User: The target is a DUF5640 domain-containing protein from Gemmataceae. What site does this minibinder cover?

Target: MKPLCAAVLGLATMFALAGSARADDTAKLLGKWEVTKSGGETPVGTVVEFAKDGKMTANLSLDGKDLKLEGTYKLDGKKLSVKLKLNEEKIEHDFTITFKGDDELHLEDGDKKVDSLKKKK

Starting binder: SVEEEVRRKREELERIAEESDSEFLRKLARSFLEEADRLSPEDAREFLRLALEVVESEKKGKKAVEKAMIKLARKNIAGAFIYAAFFND

Modelled complex:
């Protein structure tokens, strides 16, 4: 089954050619990221996963409980929009992203507060 | 100072976590305290201000608490996690 994962990644790369730098940033965004330094938006230790189909999750252990948030995301240039579903409510958070190499991601909100994330695995 | 404001607000929540007759409020206050310890002093001050507003709304019922929690969650993603712990089914 390992070769199938490589084929899927190849298809994602083909979309980058049509969409310029945006498709490349999407490929870099995929996977799991752990918040290592919080500017105030996201607690340290939160693990965020961005999936290829536009779904995202955030997981945090709080007071001995594992908590999960589910939602969707859109990346338009450097603008990352995240919509979280809380029962019947939907909450949107917007960030400007910056990649620092392949394994570090910075999320900046509208108040210039920056969360730093490291790639997991 | 910001640190003094944070200390005073934290102490109020600690009292609720230890002394409230409501198990719901005790658990909620403990969750707020754990999150505040992860924030900068400036962000903890604002988080705790909203957290105390949530606790204070309990007098008006669980739906009022939920509305106040949504306000916190819109401001801070940690608030969204706490909302999930207490209100998601």
């Amino acid at each position: 089954m390992k070769p199938l994962c490589a084929a899927v990644l190849g298809l994602a790369t083909m979309f980058a050619l049509a969409g310029s730098a945006r498709a490349d940033d999407t490929a870099k965004l995929l996977g799991k990221w752990e918040v290592t330094k919080s500017g105030g938006e996201t607690p340290v230790g939160t693990v965020v996963e961005f999936a290829k189909d536009g779904k995202m999750t955030a997981n945090l252990s709080l007071d001995g409980k594992d908590l999960k948030l589910e939602g969707t995301y859109k990346l338009d240039g450097k603008k990352l929009s995240v919509k979280l579903k809380l029962n019947e409510e939907k909450i949107e958070h917007d960030f400007t992203i910056t990649f620092k190499g392949d394994d570090e991601l910075h999320l900046e909100d509208g108040d210039k507060k920056v969360d730093s994330l490291k790639k997991k695995k | 100072s910001v640190e003094e404001e944070v200390r005073r607000k934290r102490e109020e929540l600690e009292r609720i976590a230890e002394e409230s007759d409501s198990e719901f409020l005790r658990k909620l206050a403990r969750s707020f305290l754990e999150e505040a310890d992860r924030l900068s002093p400036e962000d903890a001050r604002e988080f705790l201000r909203l957290a105390l507003e949530v606790v204070e709304s309990e007098k008006k019922g669980k739906k009022a608490v939920e509305k106040a929690m949504i306000k916190l969650a819109r401001k801070n993603i940690a608030g969204a996690f706490i909302y999930a712990a207490f209100f998601n089914d």

Expert: It covers strands and loops where the target's hydrophobic Pro43, Leu60, Leu62, Leu67, Leu69 and Leu86 lie alongside charged Asp63, Glu89 and Lys113. All structures and outcomes here are computed predictions about the interface, not measurements. Each candidate mutates the reference, meaning the best binder so far.

User: What about arginine in place of Glu34 and leucine in place of Phe81?

Expert: Glu34, in helix 2, touches target Leu62 and Asp63. Phe81, in helix 5, fills a target patch including Pro43, Leu60, Leu67 and Leu69. Predicted affinity is far lower. No reliable pose emerges, so contacts cannot explain the loss.

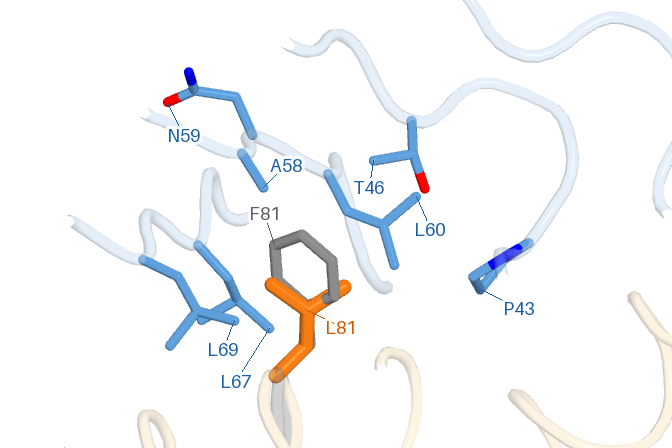
Leucine in place of Phe81 near target Pro43, Leu60 and Leu67, with the old side chain gray, the new orange and target residues blue. Here and below, any dashes link polar atoms that lie close in one sampled model; the discussion ignores those that don't recur across predictions.

User: And proline in place of Ile77, with serine in place of Ala85?

Expert: In helix 5, Ile77 meets target Thr42 and His93, and Ala85 meets target Leu67. The predicted loss is large, and the binder cannot be placed confidently. Proline's rigid backbone or serine's polarity could contribute.

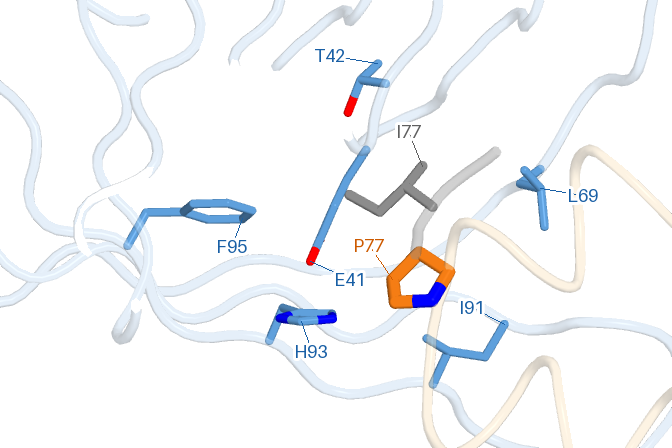
Proline in place of Ile77, near target Glu41, Thr42 and His93.

User: How about glutamine in place of Arg38 and leucine in place of Phe87?

Expert: Arg38, in helix 2, hydrogen-bonds to target Ser61's backbone, while Phe87, in helix 5, bonds through its backbone to target Asn87. The predicted effect is negative. Glutamine finds no stable partner and leucine only rests against Asn87, suggesting the lost bonds matter.

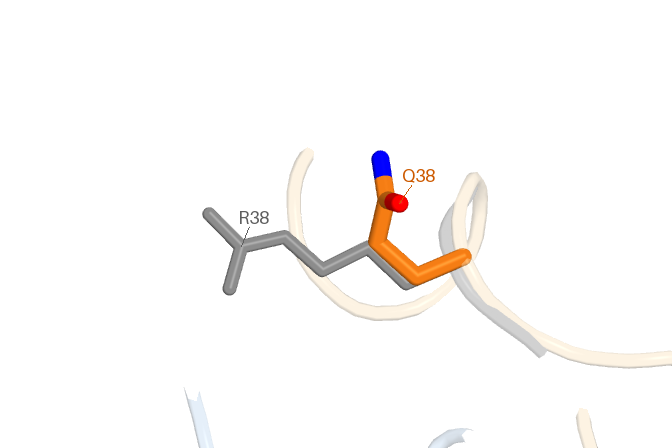
Glutamine in place of Arg38, with the old binder overlaid on the new pose.

User: Arginine in place of Leu39 and lysine in place of Ile70?

Expert: Loop residue Leu39 grazes target Gly40, and Ile70, in helix 4, lies against target Leu86 and Glu89. Predicted affinity is lower. Arginine bonds to Gly40's backbone, but lysine keeps only Glu89, and binder Ala80 leaves target Leu69. Lost hydrophobic packing may outweigh the new bond.

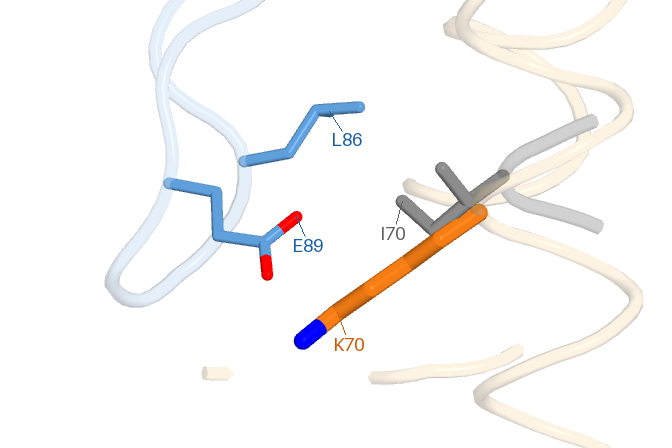
Lysine in place of Ile70, beside target Leu86 and Glu89.

User: What happens with serine in place of Glu34 and methionine in place of Leu39?

Expert: Glu34 touches target Leu62 and bonds to Asp63's backbone, close to that aspartate's negative charge. Leu39 skims target Gly40. This is a predicted gain, and the candidate becomes the reference. Neither new residue holds a steady contact, though binder Asp43 now packs against target Lys113. Relief of charge repulsion is plausible; the earlier arginine also removes that charge, but comes with a Phe81 mutation.

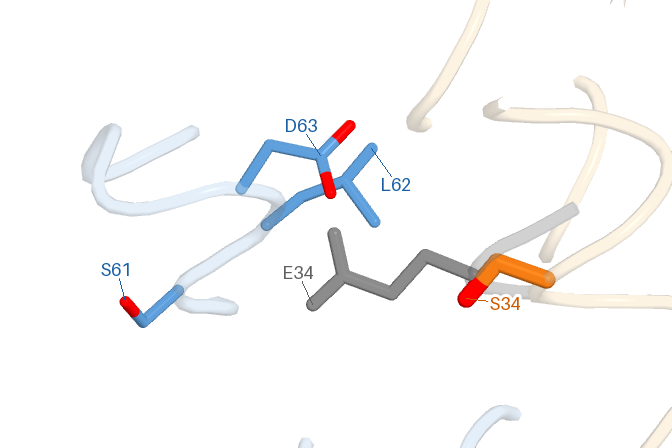
Serine in place of Glu34, near target Ser61, Leu62 and Asp63.

User: Suppose we combine proline in place of Ile77, leucine in place of Phe81 and serine in place of Ala85?

Expert: Ile77 touches target Thr42 and His93 and shares a backbone hydrogen bond with Glu41. Phe81 fills its patch, and Ala85 meets target Leu67. Predicted affinity is much lower, with no dependable pose. Proline lacks the amide hydrogen that such a bond may need, though any of these mutations could be responsible.

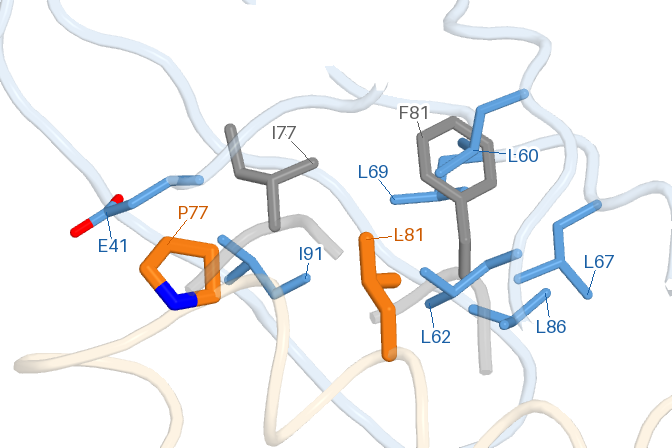
Leucine in place of Phe81 and proline in place of Ile77, near target Glu41, Leu60 and Leu69.

User: And histidine in place of Ile77, isoleucine in place of Phe81 and methionine in place of Ala85?

Expert: The originals again cover target Thr42, His93 and the patch around Leu67. The result is a predicted loss. The pose shifts, putting histidine on target His93 and Phe95, isoleucine on Glu41 and methionine on Leu62. Isoleucine probably cannot fill the space that the flat aromatic ring occupies.

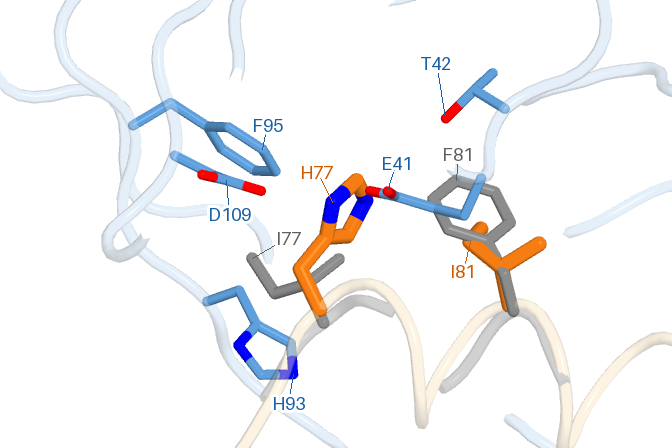
Isoleucine in place of Phe81 and histidine in place of Ile77, near target Glu41, His93 and Phe95, with the old binder overlaid on the new pose.

User: What of methionine in place of Glu35 and glutamate in place of Ala85?

Expert: Glu35, in helix 2, hardly reaches target Pro43 and Leu62, while Ala85 rests on target Leu67. Predicted affinity is far higher, and both mutations enter the reference. Methionine settles against target Pro43, Leu60 and Leu62. Glutamate keeps Leu67 and adds a salt bridge to target Lys65, and binder Arg38 gains a bond to target Val44's backbone. Both mutations plausibly help, one covering hydrophobic surface and the other pairing opposite charges.

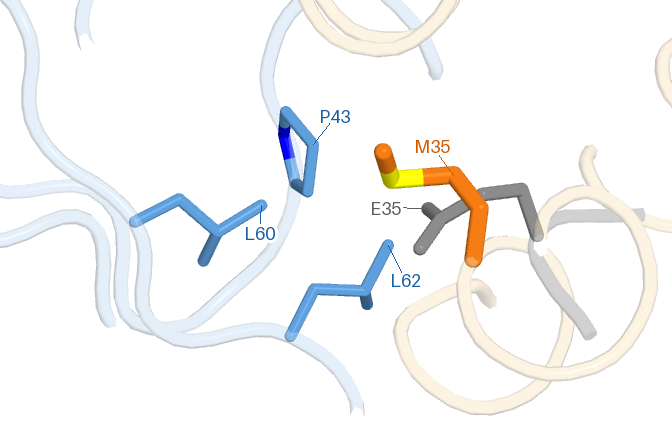
Methionine in place of Glu35, beside target Pro43, Leu60 and Leu62.

User: Valine in place of Phe81 and tyrosine in place of Asn88?

Expert: Phe81 spans its patch, and loop residue Asn88 bonds to target Asn87's backbone. The predicted effect is strongly negative. Valine reaches only target Leu67 and Leu69. Tyrosine bonds to target Lys85's backbone and touches Leu86, apparently too little to offset an underfilled patch.

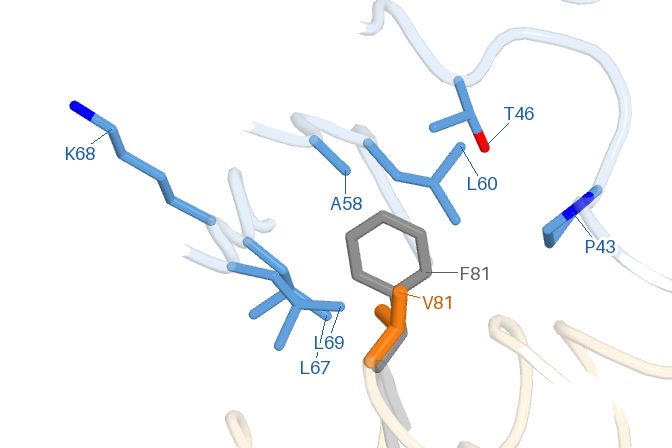
Valine in place of Phe81, near target Pro43, Leu60, Leu67 and Leu69.

User: How do tyrosine in place of Ala73 and glutamine in place of Asp89 fare?

Expert: Both originals bond through their backbones, Ala73 in helix 4 to target His93, and the terminal Asp89 to target Asn87. Predicted affinity is lower. Tyrosine contacts target Leu86, Glu89 and Ile91, but glutamine has no lasting partner. Binder Ile70 and Arg74 lose packing, so the bulky ring may be displacing its neighbors.

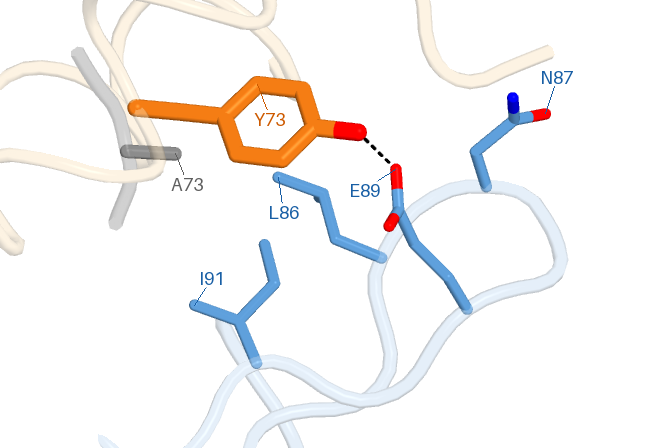
Tyrosine in place of Ala73, beside target Leu86, Glu89 and Ile91.

User: What about glutamine in place of Arg38 with lysine in place of Ala84?

Expert: Arg38 now touches target Pro43 and Leu62 and bonds to the backbones of Val44 and Ser61. Ala84, in helix 5, brushes target Lys68, Leu69 and Leu86. A predicted loss follows. Lysine bonds to Lys68's backbone and meets Leu69, but glutamine only grazes Val44, probably lacking arginine's reach.

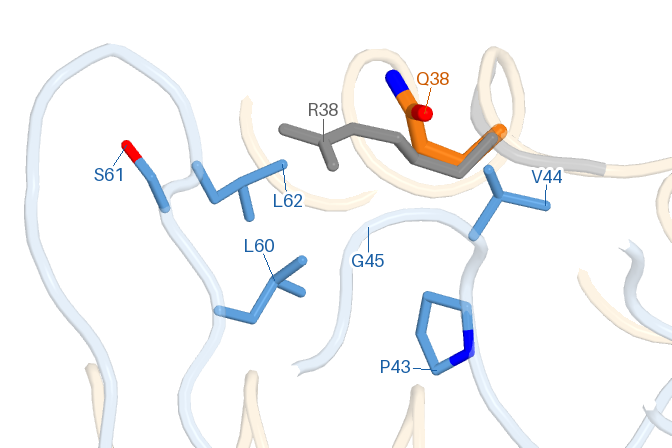
Glutamine in place of Arg38, near target Pro43, Val44 and Ser61.

User: Alanine in place of Arg74 and isoleucine in place of Tyr83?

Expert: Arg74, in helix 4, forms a salt bridge with target Glu89 and touches Ile91. Tyr83, in helix 5, lies on target Leu86 and bonds to Asn87. The predicted effect is negative. Alanine scarcely reaches target Ile91 and His93, and isoleucine holds no steady contact, so both seem too short.

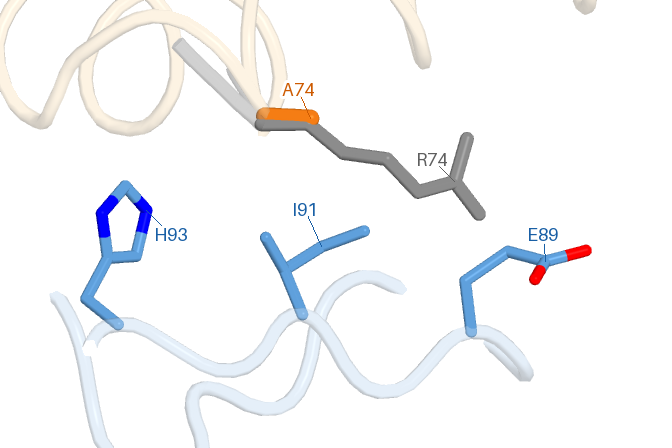
Alanine in place of Arg74, near target Glu89, Ile91 and His93.

User: And glutamine in place of Ala73, with asparagine in place of Ile77?

Expert: Ala73 bonds to target His93, while Ile77 nestles against target Glu41, Thr42 and His93. The predicted loss is large. Glutamine touches target Ile91, and asparagine hydrogen-bonds to Ile77's former partners, but binder Ala78 loses its backbone bond to Glu41. The new polar bonds may not repay the cost of shedding water.

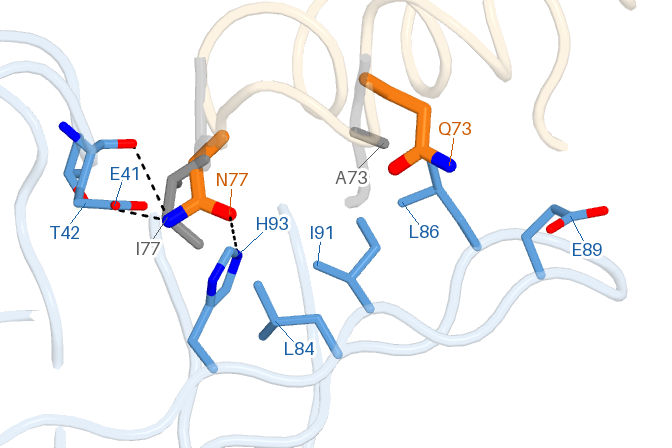
Asparagine in place of Ile77 and glutamine in place of Ala73, near target Glu41, Thr42, Ile91 and His93.

User: What follows from arginine in place of Met35 and isoleucine in place of Glu66?

Expert: Met35 covers target Pro43, Leu60 and Leu62, and Glu66, in helix 4, skims target Asn87. Predicted affinity is far lower. Isoleucine stays just as peripheral, while arginine merely brushes the patch and binder Ser34 and Arg38 lose contacts. A charge on this hydrophobic surface is the likelier cause.

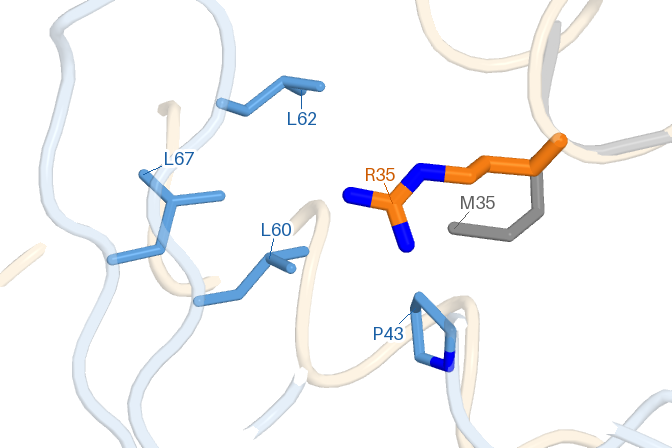
Arginine in place of Met35, near target Pro43, Leu60 and Leu62, with the old binder overlaid on the new pose.

User: Phenylalanine in place of Met35 and isoleucine in place of Phe81?

Expert: The originals share target Pro43 and Leu60, with Phe81 extending to Leu67 and Leu69. This candidate gives a predicted loss. Phenylalanine meets target Glu41, Pro43 and Leu62, but isoleucine retains only Leu60. A ring on helix 2 apparently cannot replace the one on helix 5.

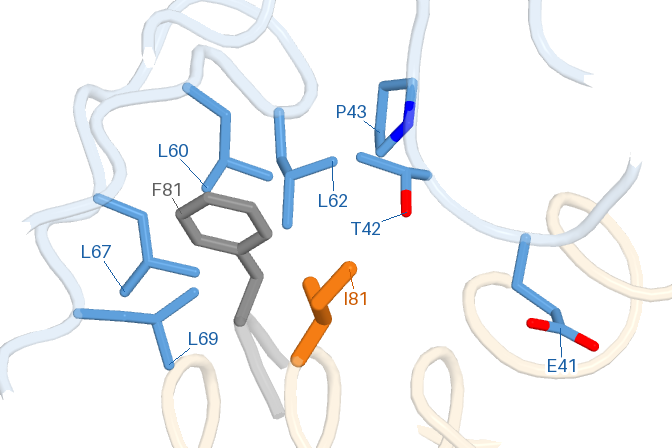
Isoleucine in place of Phe81, near target Pro43, Leu60 and Leu67.

User: How about tyrosine in place of Phe81 and aspartate in place of Glu85?

Expert: Phe81 occupies its usual patch, and Glu85 pairs with target Lys65 while touching Leu67. The predicted effect is strongly negative. Aspartate keeps both partners, but tyrosine loses contacts including target Pro43 and Thr46, and binder Ile77 loses its bond to target Glu41. The added hydroxyl may fit poorly, although the shorter acid could also contribute.

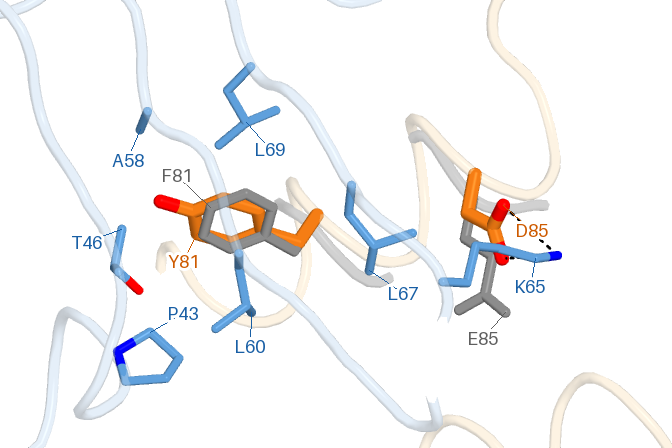
Tyrosine in place of Phe81 and aspartate in place of Glu85, near target Pro43, Leu60, Lys65 and Leu67.

User: And glycine in place of Asp37, alanine in place of Asp43 and phenylalanine in place of Asn76?

Expert: Asp37, in helix 2, has no regular partner. Asp43, in helix 3, bonds to target Gly40's backbone, and loop residue Asn76 touches target Glu41. Predicted affinity is higher, making this the reference. Glycine makes no steady contact, alanine rests on Gly40, and phenylalanine only grazes the target. Binder Ser40 gains a backbone bond to target Ser38, and binder Arg38 and Ile77 add packing on target Val44 and Phe95, respectively. The benefit may be indirect, and no single mutation can be credited.

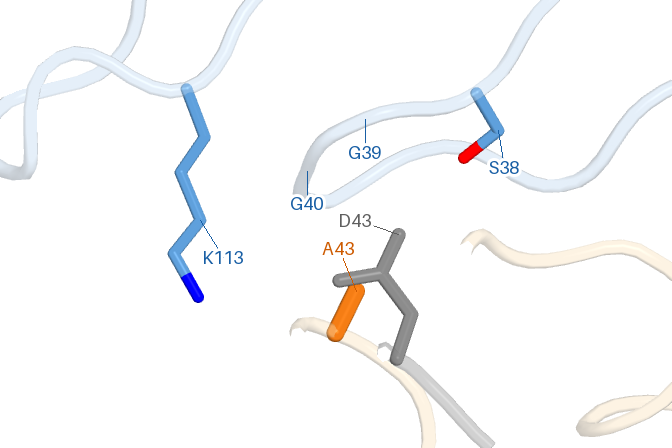
Alanine in place of Asp43, near target Ser38, Gly39, Gly40 and Lys113.

User: Which design is best overall?

Expert: That reference, whose interface is confidently modelled and whose predicted affinity is far higher than the starting binder's. It carries Ser34, Met35, Gly37, Met39, Ala43, Phe76 and Glu85.

Final binder: SVEEEVRRKREELERIAEESDSEFLRKLARSFLSMAGRMSPEAAREFLRLALEVVESEKKGKKAVEKAMIKLARKFIAGAFIYAEFFND

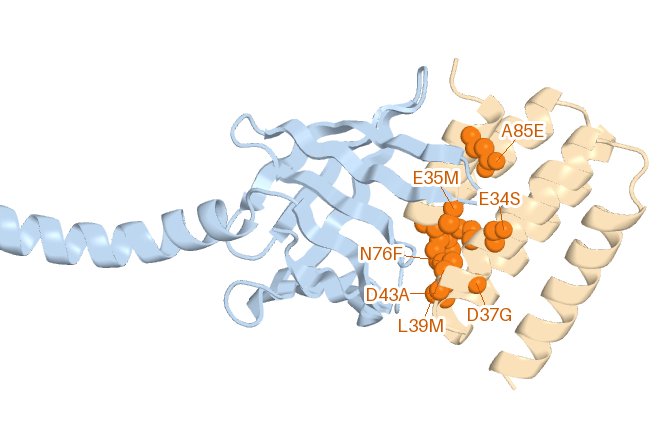
The final complex, with the target pale blue, the binder pale orange and side chains differing from the start as orange spheres.

User: So what does this target want from a binder?

Expert: The predictions favor a hydrophobic center: binder Phe81 across the target's leucine-rich patch, a flexible nonpolar Met35 on target Pro43, Leu60 and Leu62, and a branched Ile77 against target Thr42, His93 and Phe95. Around it they favor long side chains with polar ends, with binder Arg38 reaching the target backbone, Arg74 pairing with target Glu89, Glu85 with target Lys65, and Tyr83 bonding to target Asn87. Small residues appear to suit binder positions 34, 43 and 73.

They disfavor every tested replacement of binder Phe81, a charge at position 35, proline or polar residues at 77, and possibly an acid beside target Asp63. Because the mutations always come in combinations, each of these preferences remains an inference.